The starting design is an antibody Fv directed at a DUF2185 domain-containing protein from Pseudomonadota.

Target: MFDDLRLGVYCCGHVFRRERAVLLVVRDGTDWQFLCGGVDHSDPDEPYHVCIAGLLDEDGTLAEVSDLAPDAEAERQRPGADWLRTLGCH

Starting design: VH: QLQLQESGPGLVKPSETLTLTCTVSGGSVSSFNWLWVWIRQPPGKGLEWIGHIKYTGSTSYNPSLKSRVTVSVDTSKNQFSLKLNSVAATDTALYYCARRHSFGFGMPFDIWGQGTLVTVSS VL: QSALTQPASVSGSPGQSITISCTGTSSNIGRYNNVSWYQQHPGKAPELMIYKVSRRPSGVSDRFSGSKSGNTASLTISGLQAEDEADYYCSSPVSRNSHVFGGGTKLTVL

Predicted structure:
């Protein structure tokens, strides 16, 4: 339930190029990050700044974390799996 | 490909300032994606995180060292540096530079330099 | 004292499975899903083996696996080989911008 589909969010190159699914979502203050969760990032143009609409078109299940608290993260094992949420710093 | 190499003195006298430099090759210290990290390992002991810096100059330090440590970046030389003030024998260690992905909380240190031994001795 | 406690040493024979524990608190391992494990051979820099508790970077053998329960994380090495003899360190964030390591475990392959 993202209210503004033009919301600018960040993603890694693997997500941007549709090479990997989003398995990790992080709220860093007001910023949203949609990540493959890997550590093998070599793309010098990362992060990519995109509209949330483009990510939702590829994977509607990302809307399930639209209520993620600031400074929290959500992680899942595979697309469509339940999100494990970790509370952010209080 | 991407490589990190520490450089600096191998011997520093007590009470002086230790300065180490890490040269980044095969990539850019100005990259938005990465935090540039210092970690040390005293002889026969484990690893201790010292701190990190983003290309923006934003830093974070280990609370136990914060009063004595400064990390800086030099984009023109593609380097980042560690200064540790008022060194003592307990600062004798193998010092590593490393990188961490800037996204996500607590992402791991994926590339490390070879390390440089610094001995604090009169 | 180290924020993360590891056994000082562990040993096993070729072909066996061994497990190395890493015990922290509710403020680090218990709070974050971000335990990492590093392998360090003598005279070499640490190398990342496991991140996010159980994920393997590309190029790391599937003999290495990780898990966590409560405040304790575990690294399991199956099919133990001579080249697995090394020091192993766990790591966890303690805040958004701070990290701690375990004291290290020496693995001996007999």
């Amino acid at each position: 339930m993202f209210d503004d589909l033009r919301l600018g969010v960040y993603c890694c190159g693997h997500v941007f190029r549709r090479e990997r699914a989003v398995l990790l979502v992080v709220r860093d203050g007001t910023d949203w990050q949609f990540l493959c969760g890997g550590v093998d990032h070599s793309d010098p143009d990362e992060p990519y700044h995109v509209c949330i609409a483009g990510l939702l078109d590829e994977d509607g299940t990302l809307a399930e974390v639209s209520d993620l608290a600031p400074d929290a993260e959500a992680e899942r094992q595979r697309p469509g799996a339940d999100w494990l949420r970790t509370l952010g710093c209080h | 490909q991407l490589q990190l190499q520490e450089s600096g003195p191998g011997l520093v006298k007590p009470s002086e300032t230790l300065t180490l430099t890490c040269t980044v090759s095969g990539g850019s210290v100005s990259s938005f994606n990465w935090l540039w990290v210092w970690i040390r390992q005293p002889p026969g002991k484990g690893l201790e995180w010292i701190g990190h810096i983003k290309y923006t100059g934003s830093t974070s330090y280990n609370p136990s060292l914060k009063s004595r440590v400064t990390v800086s970046v030099d984009t023109s030389k593609n380097q980042f540096s560690l200064k540790l003030n008022s060194v003592a024998a307990t600062d004798t260690a193998l010092y590593y530079c490393a990188r961490r992905h800037s996204f996500g909380f607590g992402m791991p240190f994926d590339i490390w330099g070879q390390g440089t031994l610094v001995t604090v001795s009169s | 004292q180290s924020a993360l406690t590891q056994p000082a040493s562990v040993s096993g024979s070729p072909g066996q499975s061994i497990t190395i524990s890493c015990t922290g608190t509710s403020s680090n391992i218990g709070r974050y899903n971000n335990v990492s494990w590093y392998q360090q051979h003598p005279g070499k820099a640490p190398e990342l083996m496991i991140y996010k508790v159980s994920r393997r970077p590309s190029g790391v053998s599937d003999r290495f696996s990780g898990s966590k329960s409560g405040n304790t994380a575990s690294l399991t090495i199956s099919g133990l080989q001579a080249e697995d003899e090394a020091d192993y360190y766990c790591s966890s964030p303690v805040s958004r911008n701070s990290h701690v390591f375990g004291g290290g475990t020496k693995l001996t392959v007999l």

Numbering runs sequentially along each chain. All structures and outcomes here are computed predictions, untested by experiment.

CDR-H3 lays two aromatic rings on the target: heavy-chain F103 against Q33, L35 and P47, and heavy-chain F105 against V26, D71, A72 and E73. CDR-H1 meets the target's loop around H41 and P47. Light-chain K52, R55 and R96 form salt bridges with acidic target residues, while light-chain Y51 rests on the target's G38 and V39.

## Round 1: heavy-chain F32I

Introduced into the starting baseline, heavy-chain F32I produces no net change in predicted binding. Isoleucine lies against the target's P47 as phenylalanine does, suggesting that the ring adds nothing special. Hydrogen bonds to the target's H41 and G37 drop out elsewhere without evident cost. The baseline stays.

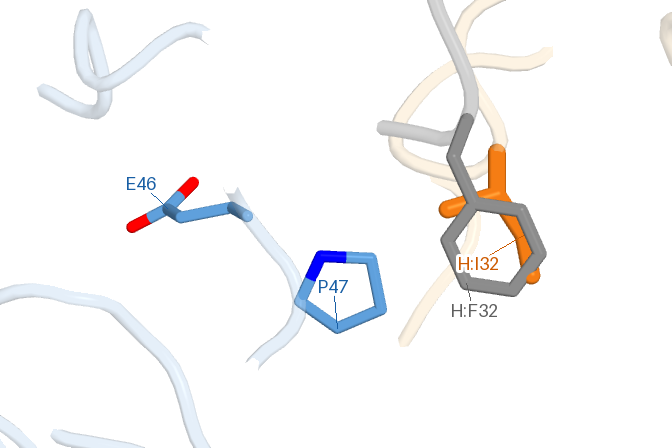
Heavy-chain F32I, with the old side chain gray, the new one orange, and target E46 and P47 blue. The close-ups each come from a single predicted structure, whose polar contacts are dashed; the description keeps to bonds found in a majority of the models.

## Round 2: light-chain R55K

Adding light-chain R55K should leave binding about the same. Lysine keeps the salt bridge to the target's E75 but gives up hydrogen bonds to the backbone of G37 and R76, so charge seems to be the main contribution. Arginine is retained.

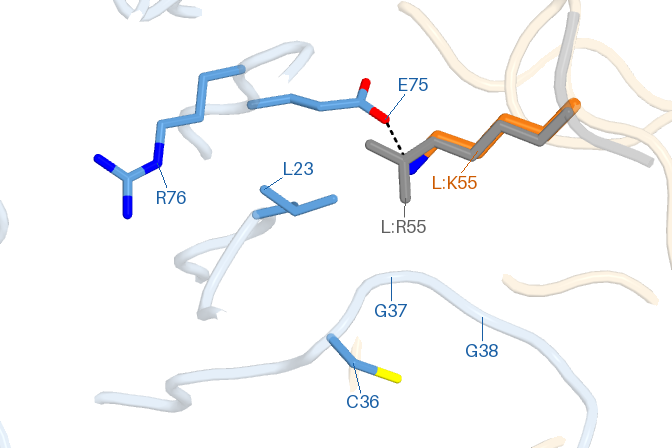
Light-chain R55K beside target G37, E75 and R76.

## Round 3: heavy-chain H101L

Versus the baseline, heavy-chain H101L is predicted to bind better. Histidine hydrogen-bonds to the target's H41; leucine loses that bond but packs against both H41 and V39. A nonpolar side chain probably suits the valine better, though contacts also shift elsewhere, including new ones with the target's C89 and H90. The mutation joins the baseline.

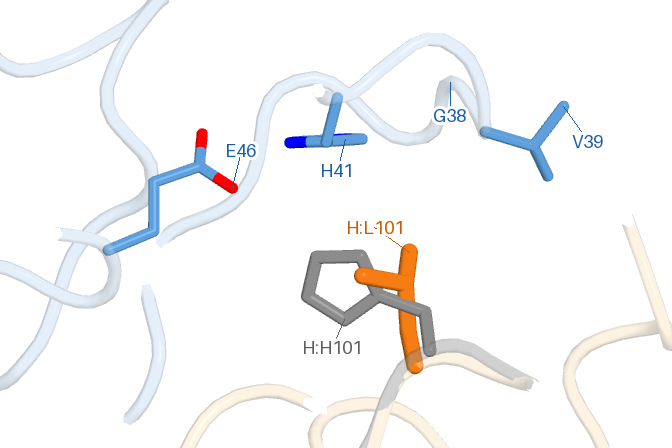
Heavy-chain H101L beside target V39 and H41.

## Round 4: light-chain R55Y

The thing to know about light-chain R55Y is that it weakens the modelled interaction. The salt bridge to the target's E75 disappears, and tyrosine only grazes R76. Packing on the target's C89 is lost too. A neutral ring appears to be a poor substitute for the charge, and arginine stays.

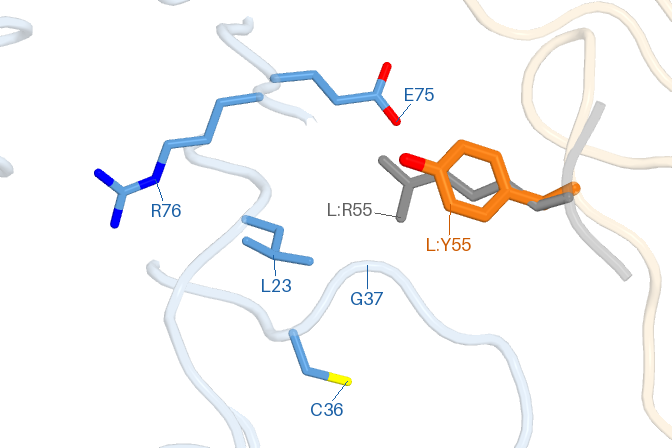
Light-chain R55Y near target E75 and R76.

## Round 5: heavy-chain F103R

The heavy-chain F103R variant shows a large loss in predicted affinity. In the baseline, phenylalanine sits against the target's L35, H41 and P47; with arginine, the complex cannot be placed reliably. A charge is probably costly on this largely nonpolar patch. The mutation is dropped.

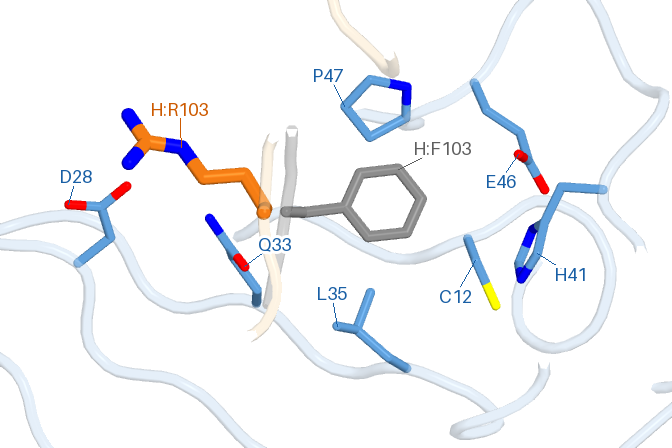
Heavy-chain F103R laid onto the baseline pose, with target L35, H41 and P47.

## Round 6: light-chain Y51L

Introduced into the baseline, light-chain Y51L produces a loss in computed binding. The framework tyrosine covers the target's G38 and V39, whereas leucine hardly reaches V39. Light-chain R31 also loses its hydrogen bond to the target's H90. A flat ring likely fits the exposed backbone around glycine better than a branched side chain does. Tyrosine is kept.

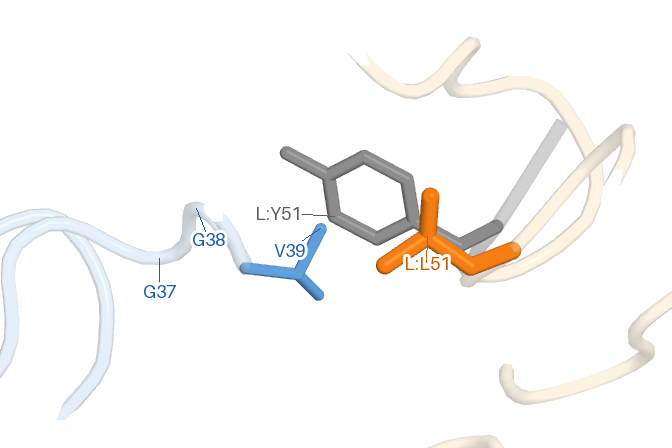
Light-chain Y51L beside target G37, G38 and V39.

## Round 7: heavy-chain F32G

Adding heavy-chain F32G should make binding tighter. Phenylalanine presses on the target's E46 and P47, while glycine only skims P44 and E46, so the contacts do not explain the gain. Removing bulk or freeing the backbone may let CDR-H1 settle more comfortably. The mutation is carried forward alongside heavy-chain H101L.

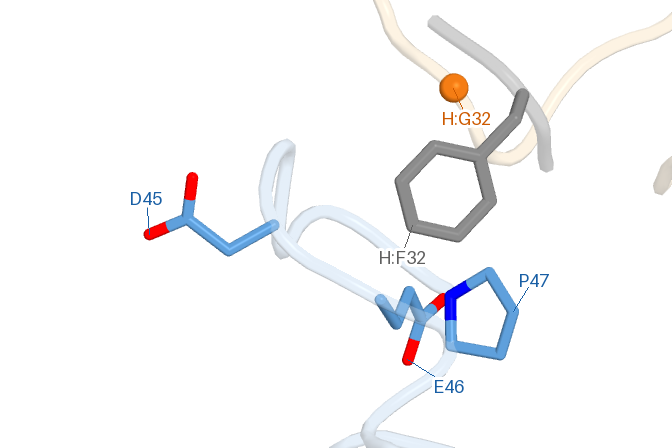
Heavy-chain F32G near target D45, E46 and P47.

## Round 8: heavy-chain F105P

Versus the baseline, heavy-chain F105P is expected to bind far worse. Phenylalanine spans the target's V26, D28, D71, A72 and C89, but proline makes only a glancing contact with E73. Losing that broad surface is the likely cause, and proline may also distort CDR-H3. The baseline is unchanged.

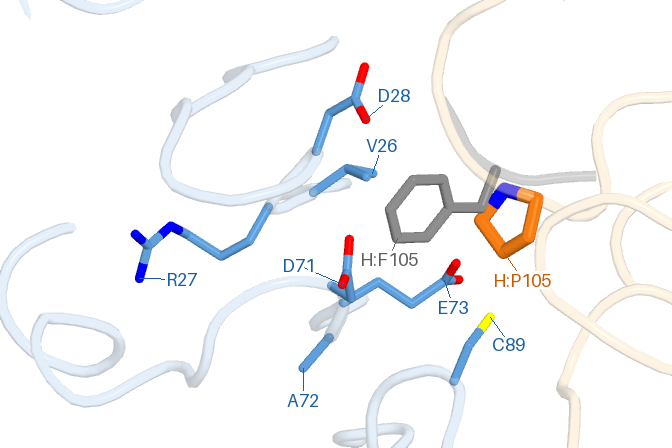
Heavy-chain F105P with target V26, D28, D71, A72, E73 and C89.

## Round 9: heavy-chain M107G

The point about heavy-chain M107G is that it weakens the predicted interaction. Methionine merely brushes the target's G37, G38 and V39, and glycine makes no lasting contact. So small a change hardly accounts for the loss; methionine may instead support the shape of CDR-H3. It stays in place.

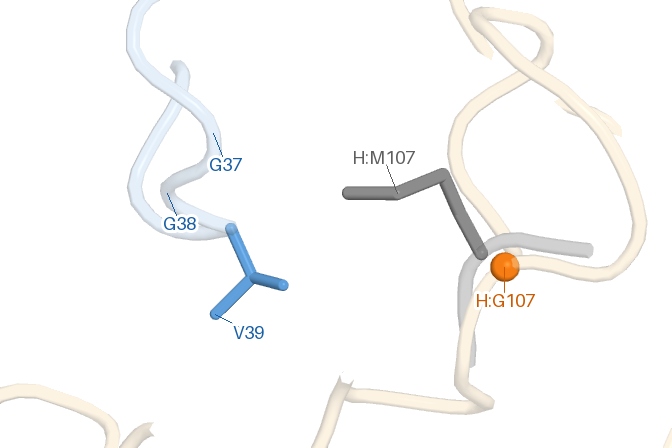
Heavy-chain M107G near target G37, G38 and V39.

## Round 10: light-chain R55I

The light-chain R55I variant loses predicted affinity. In this baseline, arginine hydrogen-bonds to the backbone of the target's G37, while isoleucine holds no consistent contact. Light-chain K52 also comes off the target's L24. Taken with lysine and tyrosine, this suggests a need for a long, positive side chain that can reach either the target's backbone or E75. Arginine remains.

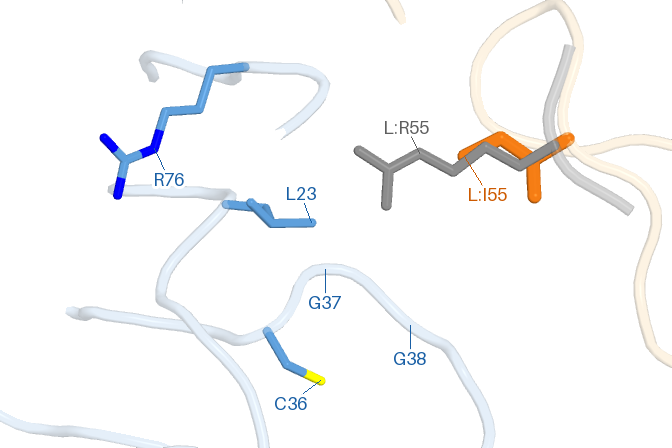
Light-chain R55I near target G37 and R76.

## Round 11: heavy-chain M107H

Introduced into the baseline, heavy-chain M107H produces a large loss in modelled binding. Like methionine, histidine meets the target only lightly, here at L24, G38 and V39, but light-chain Y51 no longer covers that G38. A rigid, polar ring may disturb a space that flexible methionine fills and glycine leaves empty. The mutation is set aside.

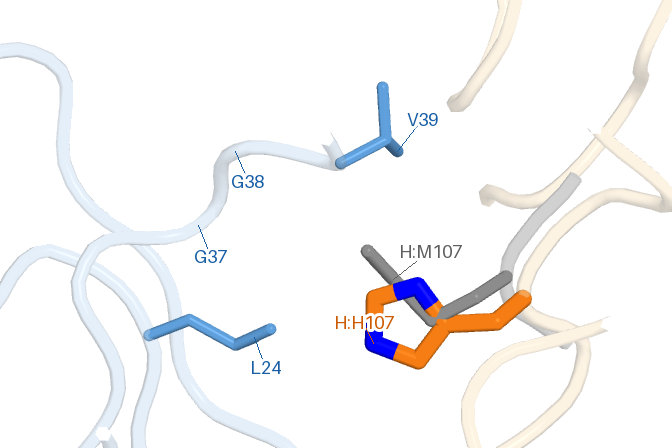
Heavy-chain M107H near target L24, G38 and V39.

## Round 12: heavy-chain G104W

Adding heavy-chain G104W should make binding much weaker. Glycine's backbone hydrogen-bonds to the target's Q33, and the tryptophan variant has no dependable placement to compare. Presumably the loop passes too close to admit a large ring, or needs a bend that glycine allows. Glycine is retained.

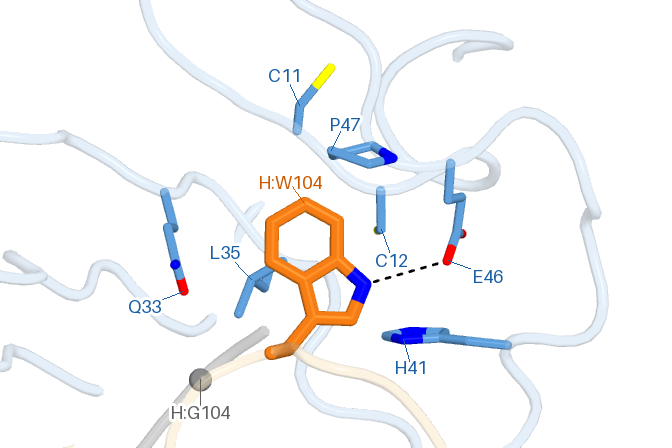
Heavy-chain G104W laid onto the baseline pose, with target C12, Q33 and L35.

## Round 13: light-chain N34Y

Versus the baseline, light-chain N34Y is predicted to bind far better. Asparagine reaches the target's E73 in the starting design but has no stable contact in this baseline. Tyrosine both hydrogen-bonds to E73 and packs against it, probably because its greater length closes the gap. Light-chain N33 loses contact with the target's L84, evidently an affordable trade. The mutation enters the baseline.

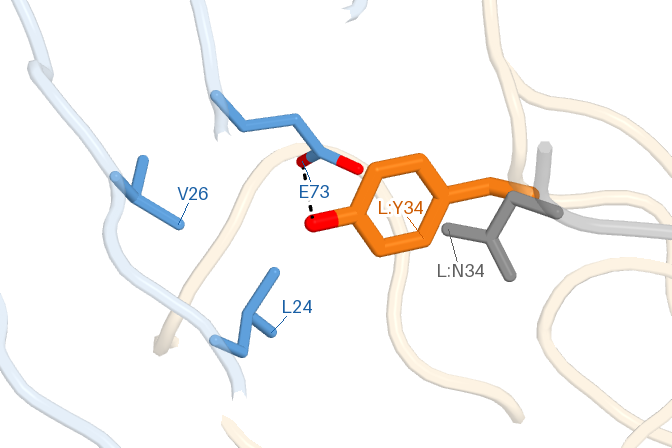
Light-chain N34Y beside target L24, V26 and E73.

## Round 14: heavy-chain F105P

The thing to know about heavy-chain F105P, now with light-chain Y34 present, is that it greatly weakens the computed interaction. Packing across the target's V26, D28, D71, A72 and E73 shrinks to a faint touch on E73. The new tyrosine apparently cannot compensate for the missing ring, and phenylalanine stays.

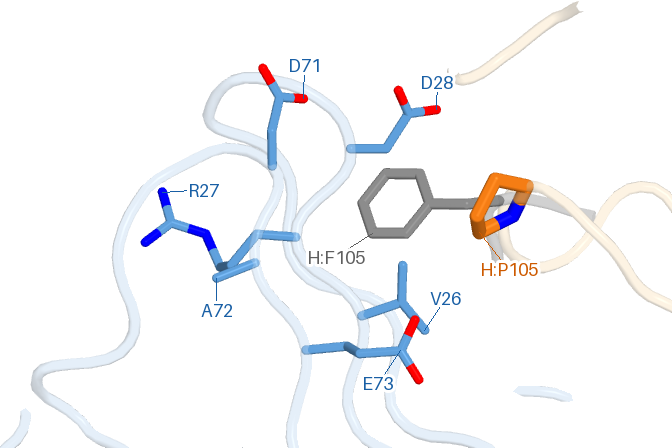
Heavy-chain F105P with target V26, D28, D71, A72 and E73.

## Round 15: heavy-chain G32I

The heavy-chain G32I variant shows a loss in predicted affinity. Isoleucine packs against the target's E46 and P47, where glycine just grazes P44 and E46. This agrees with rounds 1 and 7: bulk here seems to cost more than its contacts return. Glycine is kept.

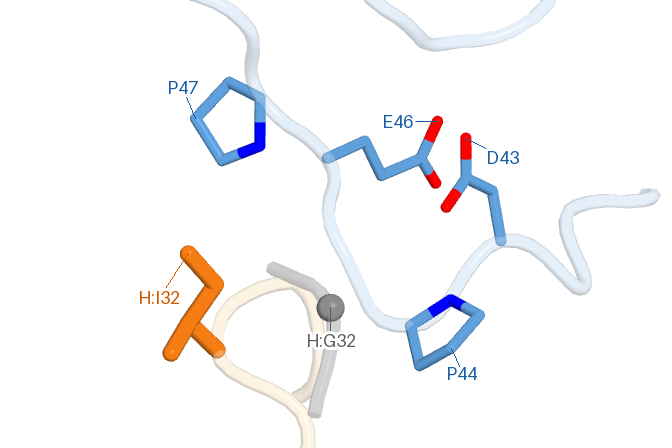
Heavy-chain G32I near target P44, E46 and P47.

## The final design and what the target wants

The best design carries heavy-chain F32G and H101L with light-chain N34Y, and is predicted to bind far better than the start.

Final design: VH: QLQLQESGPGLVKPSETLTLTCTVSGGSVSSGNWLWVWIRQPPGKGLEWIGHIKYTGSTSYNPSLKSRVTVSVDTSKNQFSLKLNSVAATDTALYYCARRLSFGFGMPFDIWGQGTLVTVSS VL: QSALTQPASVSGSPGQSITISCTGTSSNIGRYNYVSWYQQHPGKAPELMIYKVSRRPSGVSDRFSGSKSGNTASLTISGLQAEDEADYYCSSPVSRNSHVFGGGTKLTVL

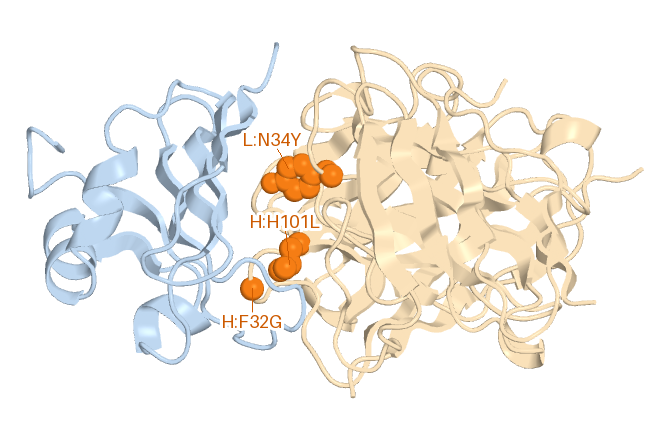
The final complex, with the target pale blue, the binder pale orange, and side chains that differ from the start as orange spheres.

The predictions favor a hydrophobic CDR-H3 at the core of the interface. Heavy-chain L101 covers the target's V39 and H41, heavy-chain F103 takes the patch around L35 and P47, and heavy-chain F105 spans V26 and D71 to E73. Between the rings, heavy-chain G104 brings its backbone to the target's Q33. Methionine is preferred at heavy-chain 107 and glycine at heavy-chain 32, although neither makes much contact.

On the light chain, the predictions favor tyrosine at position 34 for the target's E73, tyrosine at 51 for its G37 to V39 loop, and arginine or lysine at 55 near its E75. Light-chain K52 and R96 also pair with acidic target residues, though no round tests them.

The changes to avoid, by these predictions, are charge at heavy-chain 103, proline at heavy-chain 105, bulk at heavy-chain 32 or 104, and glycine or histidine at heavy-chain 107. The same goes for removing the ring at light-chain 51 or the positive charge at light-chain 55.